# Fitting a helical minibinder to an Smr domain-containing protein

How do you hold on to a surface that is part loop and part helix? Our site, on an Smr domain-containing protein from Acidobacteriota, mixes greasy side chains with positive charges and exposed backbone. A binder has to cover the nonpolar parts while giving the polar groups partners in place of the water they lose.

Here is the target: MPRRRHPTISIPVINLETGMPPVHQALAHLDRELAAAREHRHAILKLIHGYGSTGRGGDIRIAVQKRLRELQDQGAIRQCIFGEDWSMTDTNTWILLKAHPALKTDPDLGKRNQGITIVVL

And here is our starting minibinder, 66 residues long: MSHPEMAAIVQRIAARLDAHRAGKGGDTARELIRMVEEAQREARASSDDVGALLDQLQVLLDILQQ

A model of the two together, with the target as the first chain:
Amino acid sequence: MPRRRHPTISIPVINLETGMPPVHQALAHLDRELAAAREHRHAILKLIHGYGSTGRGGDIRIAVQKRLRELQDQGAIRQCIFGEDWSMTDTNTWILLKAHPALKTDPDLGKRNQGITIVVL
Amino acid sequence: MSHPEMAAIVQRIAARLDAHRAGKGGDTARELIRMVEEAQREARASSDDVGALLDQLQVLLDILQQ
Repeated sequence: MPRRRHPTISIPVINLETGMPPVHQALAHLDRELAAAREHRHAILKLIHGYGSTGRGGDIRIAVQKRLRELQDQGAIRQCIFGEDWSMTDTNTWILLKAHPALKTDPDLGKRNQGITIVVL
Repeated sequence: MSHPEMAAIVQRIAARLDAHRAGKGGDTARELIRMVEEAQREARASSDDVGALLDQLQVLLDILQQ
């Protein structure tokens, strides 16, 4: 029986910051990845958007988080948890961990990494 | 123990678990597991409906035991 190494986390991780794109390209990338995730029946995405090292890196984060809140308000995603709230002290986090056990192994859990967001489709 | 008192205990354990996972804090995994198990015993003895808090404690324990 062949043995293969697998990541301990099975959720997709999408880096929207790669190549330091303009905000509109990062948002277009987000939209494509949300559509792909729905097509492939992924319940959870982890987004990497950064949080700013010179101020300009934060523009992607601000735009992505605003878009996600709009999508949640529209019912297009079920929920998002921003990285600063990705903590066992946060009520929404532990509810999500109960519903989606694969997230318990996420290395960012509890670290309040402002450069990531967890999305529930 | 009342639901608010139990909720406060769960919050304190969750904060210590966060610190432990971030490489901060002075607790070992074994110490945190003992804290969760004691909180589970207290929650089970409570006359209040603390089922959601018991669910939270089980999530904390699952994370500690992975």

Every structure and effect here comes from comparing computed models, and none is measured. We judge each design against the parent, meaning the best sequence so far.

## The target's loops and the binder's two contact helices

The binder approaches with its first and third helices. We begin on the first, mutating Asp18 to Val. The aspartate hydrogen-bonds to the target's Ser87 and the backbone of Met88, rests against Ser87 and Gly110, and forms a salt bridge with Arg112. From what the model says, this mutation likely diminishes binding greatly. No reliable bound arrangement emerges, plausibly because valine's side chain offers neither hydrogen bonds nor charge.

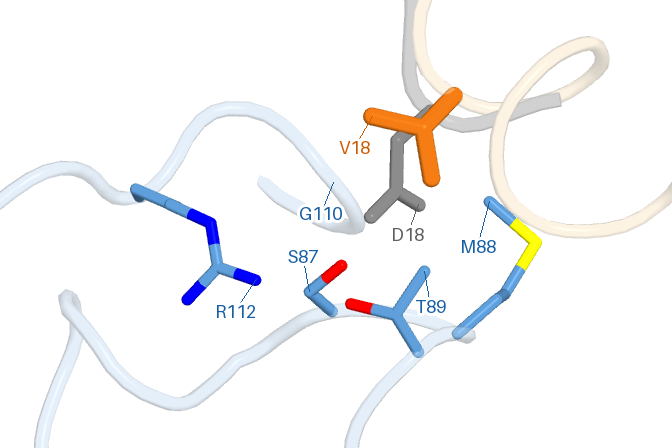
Asp18 to Val, with the old side chain in gray, the new one in orange, and target residues Ser87, Met88, Thr89, Gly110 and Arg112 in blue. Each close-up shows one of several predicted models, with close polar atoms joined by dashes; the description keeps to bonds found in a majority of the models.

On the third helix, we mutate Ile63 to Arg. The isoleucine lies against the target's Met88 and Lys104. The sequence containing Arg63 is predicted to bind far more loosely, and its position on the target is uncertain. Presumably a long, positive side chain sits badly between a methionine and another positive charge.

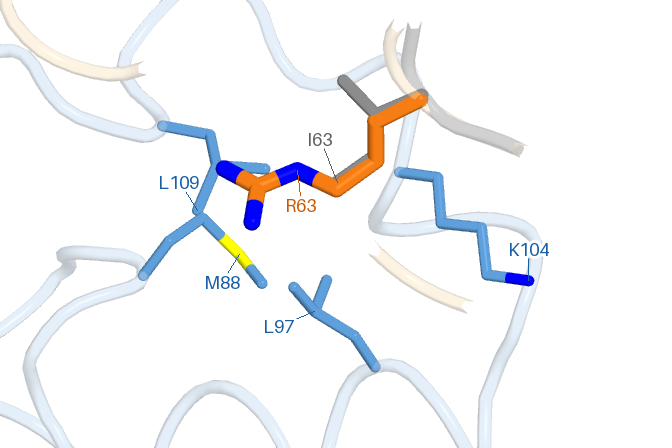
Ile63 to Arg, overlaid on the parent's pose, with target Met88, Leu97, Lys104 and Leu109.

Now take Asp18 to His, again replacing the partner of the target's Ser87, Met88 and Arg112. Histidine is predicted to weaken binding, and the model cannot place the binder with confidence. The ring can form hydrogen bonds, but is probably a poor match for the shape and charge of a small carboxylate.

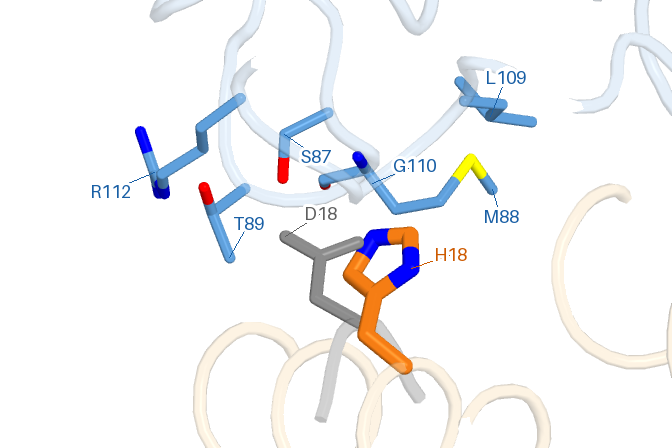
Asp18 to His, among target residues including Ser87, Met88, Gly110 and Arg112.

## Around the target's Trp94 and Lys104

We next mutate the binder's Gln56, which leans on the target's Trp94, to Met. According to the model, this likely has little or no effect on binding. Methionine also leans on Trp94, suggesting that either flexible side chain can cover the ring here. The parent keeps its glutamine.

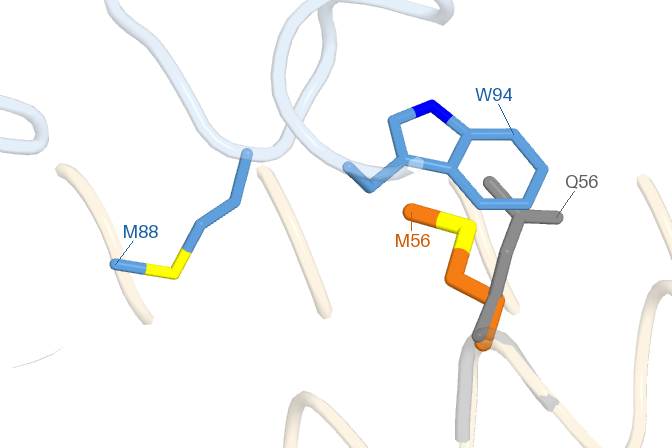
Gln56 to Met, beside target Met88 and Trp94.

This design combines Asp18 to Gln with Ile63 to Val, altering the polar contacts around the target's Ser87 and the packing against its Met88 and Lys104. The sequence containing the pair is expected to bind far more loosely. We get no trustworthy complex to inspect. Glutamine gives up the charge and valine shortens the reach, but we cannot divide the loss between them.

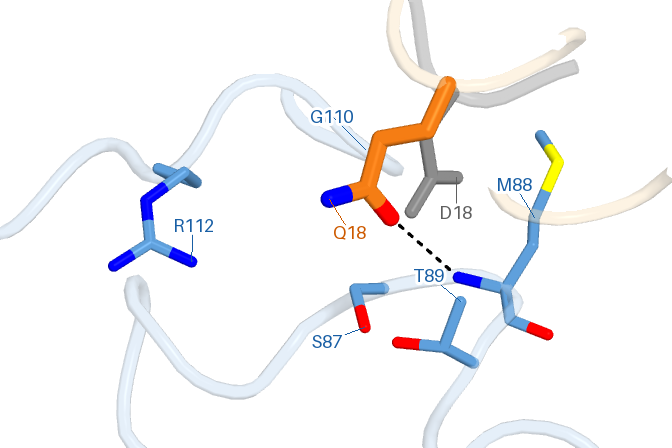
Asp18 to Gln, with target Ser87, Met88, Thr89, Gly110 and Arg112.

What about Val59 to Trp? This binder valine nestles among the target's Leu97, Lys98 and Lys104. Tryptophan weakens predicted binding and leaves the docking in doubt. A reasonable reading is that its rigid double ring needs more room than this spot provides.

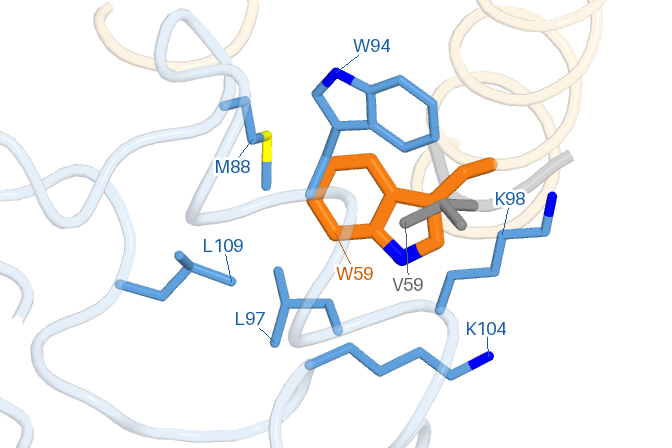
Val59 to Trp, among target residues including Trp94, Leu97, Lys98 and Lys104.

## Along the first helix and across to the third

Now we mutate the binder's Ile9, which has no persistent contact with the target, to Leu. From what the model says, this likely enhances binding, so Leu9 joins the parent. Leucine makes no lasting contact either, so direct contacts do not explain the gain. It generally suits a helix better than isoleucine does, and might steady the binder's fold.

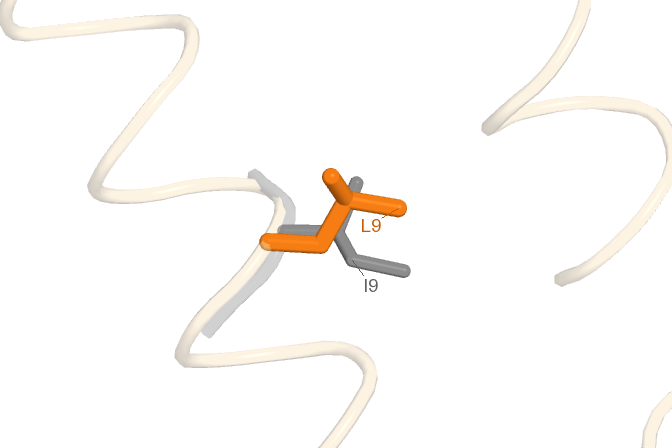
Ile9 to Leu, with no target residue near enough to be drawn.

Nearby, we mutate Gln11 to Ser. The glutamine touches the target's Thr89 and hydrogen-bonds to its backbone. The sequence containing Ser11 is predicted to bind more loosely. Serine, probably too short to span the gap, keeps no regular contact with the target. Elsewhere, binder Asp18 gains packing against target Met88, while binder Gln56 loses a hydrogen bond to that residue's backbone.

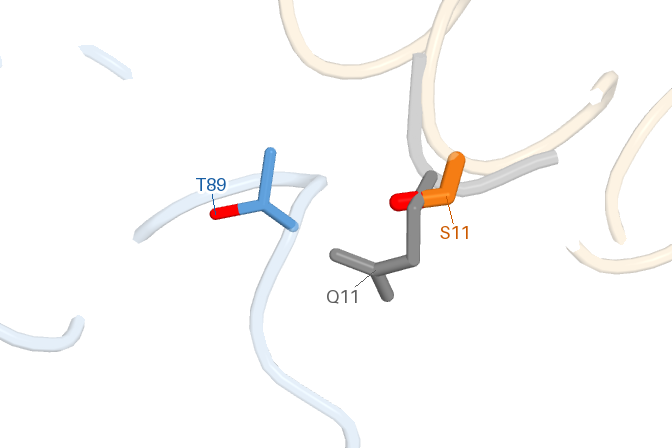
Gln11 to Ser, next to target Thr89.

Next comes Gln56 to Ile. In the current parent, this glutamine both rests on the target's Trp94 and hydrogen-bonds to it, and also bonds to the Met88 backbone. Isoleucine is predicted to weaken binding sharply. It still touches Trp94, but the hydrogen bonds vanish, and new packing on Met88 by the binder's Leu17, Asp18 and Arg21 does not compensate. Why was methionine tolerated? Perhaps an unbranched chain fits more easily, and that earlier parent had no such bonds to lose.

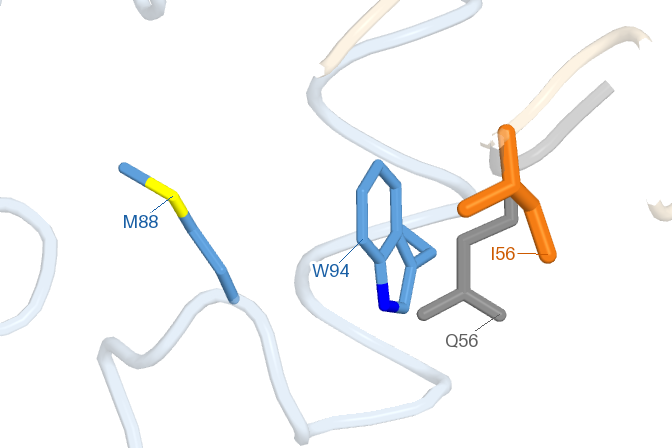
Gln56 to Ile, beside target Met88 and Trp94.

## Around the target's Met88

Here we pair Ala14 to Leu with Ala22 to Leu. The binder's Ala14 sits against the target's Met88 and Thr89, while Ala22 only grazes its Lys111. The model says that together they likely diminish binding a great deal, and it finds no dependable placement. Crowding at position 14 is a natural suspect, although neither mutation is tested alone.

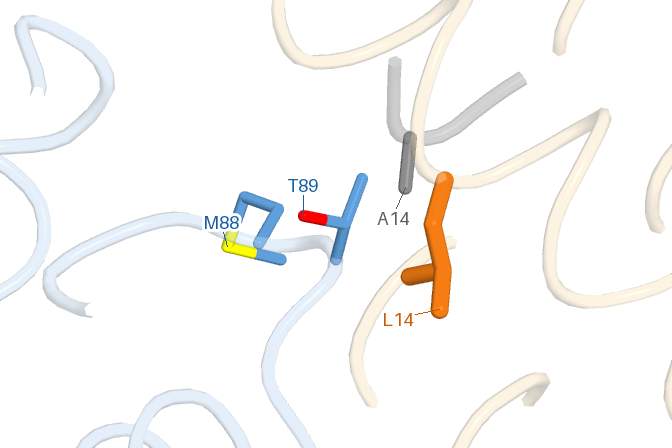
Ala14 to Leu, facing target Met88 and Thr89.

Another pair is Leu17 to Asp with Leu60 to Lys. The binder's Leu17 just brushes the target's Met88, and Leu60 presses against it. The sequence containing both mutations is computed to bind far more loosely, with no well-defined complex. Charges are probably costly in this greasy neighborhood and could also unsettle the binder's fold. Either mutation, or both, may be responsible.

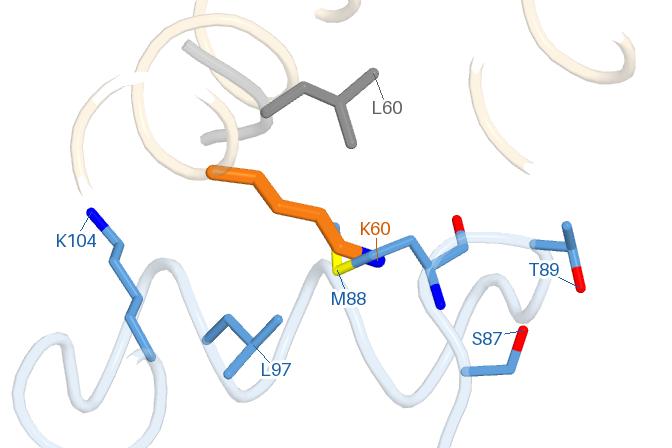
Leu60 to Lys, overlaid on the parent's pose, with target Ser87, Met88, Thr89, Leu97 and Lys104.

Now we mutate Leu17 to Ile, moving a branch point in the side chain that skims the target's Met88. This strengthens predicted binding greatly, and Ile17 is carried forward with Leu9. Isoleucine still only skims Met88, but on the third helix, binder Asp55 now meets target Trp94. The benefit may be indirect, through how the helices settle together, since the local contact hardly explains it.

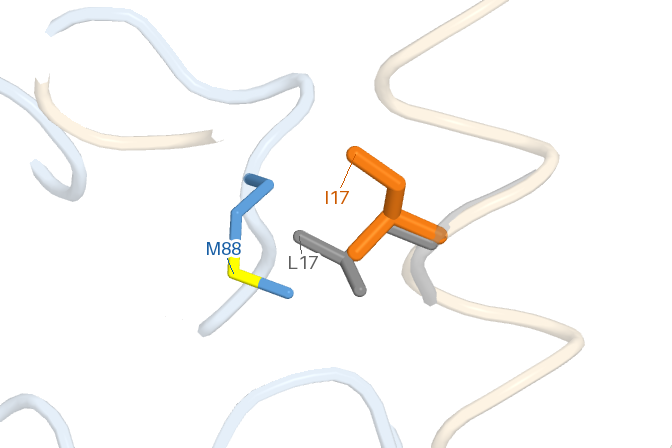
Leu17 to Ile, near target Met88.

On this new parent, we mutate Leu60, which lies against the target's Met88, to Met. Going by the model, this likely diminishes binding. Met60 has no sustained target contact, and binder Gln56 loses its bond to the Met88 backbone. Binder Val59 also trades the target's Leu97 and Lys98 for Lys104. With these particular neighbors, methionine seems to shift the seating of the third helix.

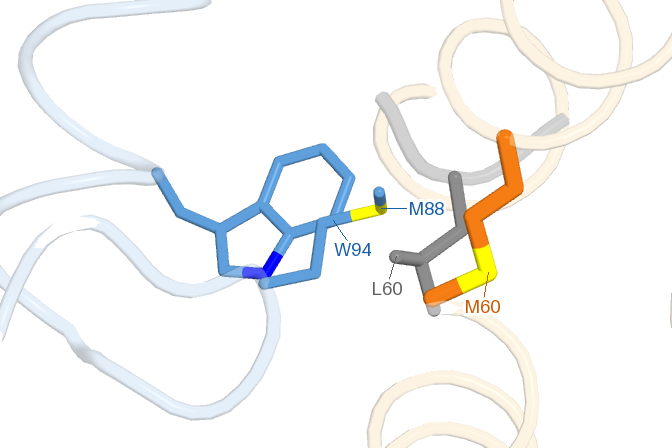
Leu60 to Met, with target Met88 and Trp94.

We then combine Ala14 to Val with Val59 to Met. The alanine contacts the target's Met88 and Thr89, and the valine its Leu97 and Lys98. The sequence containing this pair is predicted to bind much more loosely. Those contacts survive, and Met59 even adds Met88 and Lys104. But binder Gln11 and Asp18 lose their hydrogen bonds to the target's backbone, and Asp18 no longer rests on Ser87. Extra bulk may pry the first helix from the loop, though we cannot say which mutation does it.

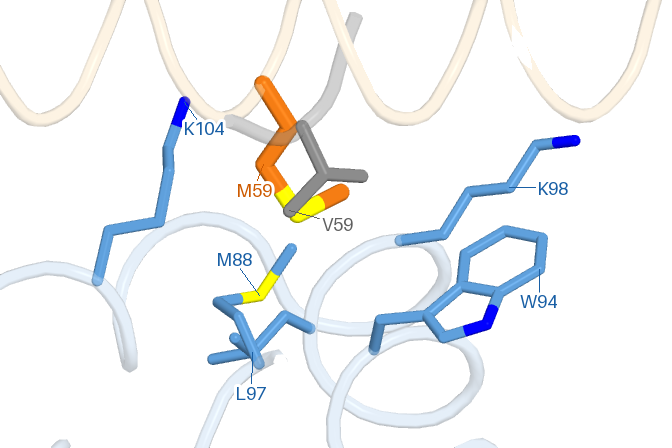
Val59 to Met, with target Met88, Trp94, Leu97, Lys98 and Lys104.

Consider Ile17 to Val together with Leu60 to Met. In the parent, Ile17 lightly touches the target's Met88, and Leu60 sits against it. The pair is predicted to strengthen binding, and both mutations enter the parent. Val17 remains at the fringe of Met88, while Met60 contacts it, as binder Val59 now does too. Since Met60 alone fared worse, Val17 makes the difference in this setting, perhaps by leaving methionine room to settle. We do not know how Val17 would fare with Leu60.

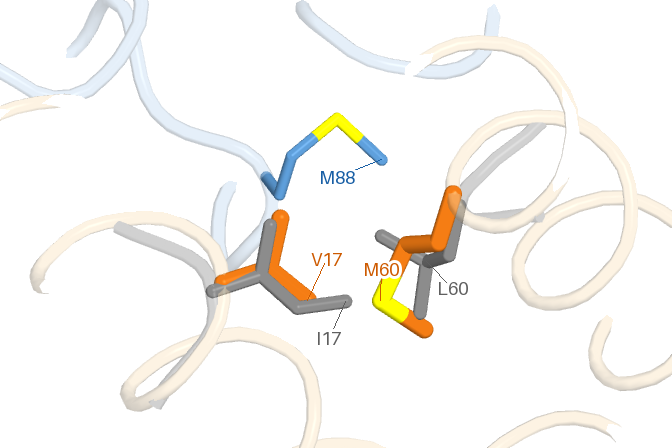
Leu60 to Met and Ile17 to Val, around target Met88.

## At the target's Ser87

We return to the binder's Asp18 and mutate it to Thr. In this parent, the aspartate touches the target's Ser87 and Gly110 and hydrogen-bonds to Ser87 and the Met88 backbone. From what the model says, threonine likely diminishes binding severely. It keeps the packing and the backbone bond but loses the hydrogen bond to Ser87. That bond, perhaps along with the negative charge, appears to be an important part of what aspartate supplies.

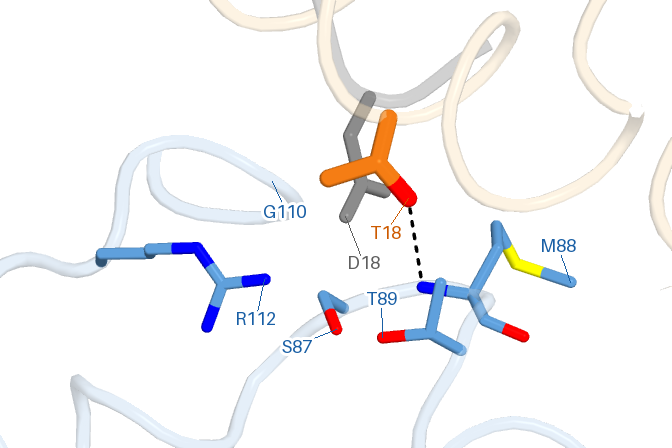
Asp18 to Thr, with target Ser87, Met88, Thr89, Gly110 and Arg112.

## The interface as a whole

The best design carries Ile9 to Leu, Leu17 to Val and Leu60 to Met. Its interface is modelled with confidence, and its predicted binding is far better than that of the starting sequence.

Here is its sequence: MSHPEMAALVQRIAARVDAHRAGKGGDTARELIRMVEEAQREARASSDDVGALLDQLQVMLDILQQ

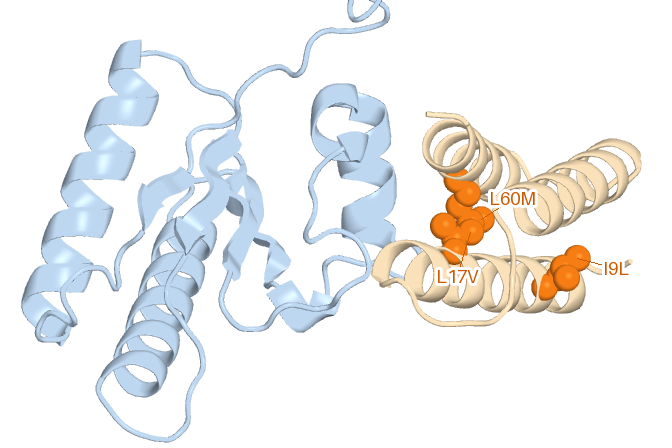
The whole final complex, with the target in pale blue, the binder in pale orange, and side chains that differ from the start as orange spheres.

So what does this target want? On the binder's first helix, the predictions favor polar side chains matched to the target's loops. Asp18 bonds to Ser87 and the Met88 backbone, and outranks every replacement tried. Gln11 has the length to reach the backbone of Thr89, and a small Ala14 fits between these anchors. Arg21, never varied, bonds to the backbone of target Asp106 and Leu109.

On the third helix, they favor moderately sized nonpolar residues, Val59, Met60 and Ile63, around the target's Met88, with an unbranched Gln56 beside its Trp94. Binder Asp55 and Asp62, also unvaried, pair with target Lys98 and Lys104. Behind the contact surface, the models prefer leucine at binder position 9 and a branched nonpolar residue at 17, chosen together with position 60: isoleucine with leucine or, better still, valine with methionine.

The predictions argue against new charges around the target's Met88, isoleucine at binder position 56, a large ring at 59 and, on the evidence of paired mutations only, extra bulk at 14. They favor packing that leaves the hydrogen bonds to the target's loop intact.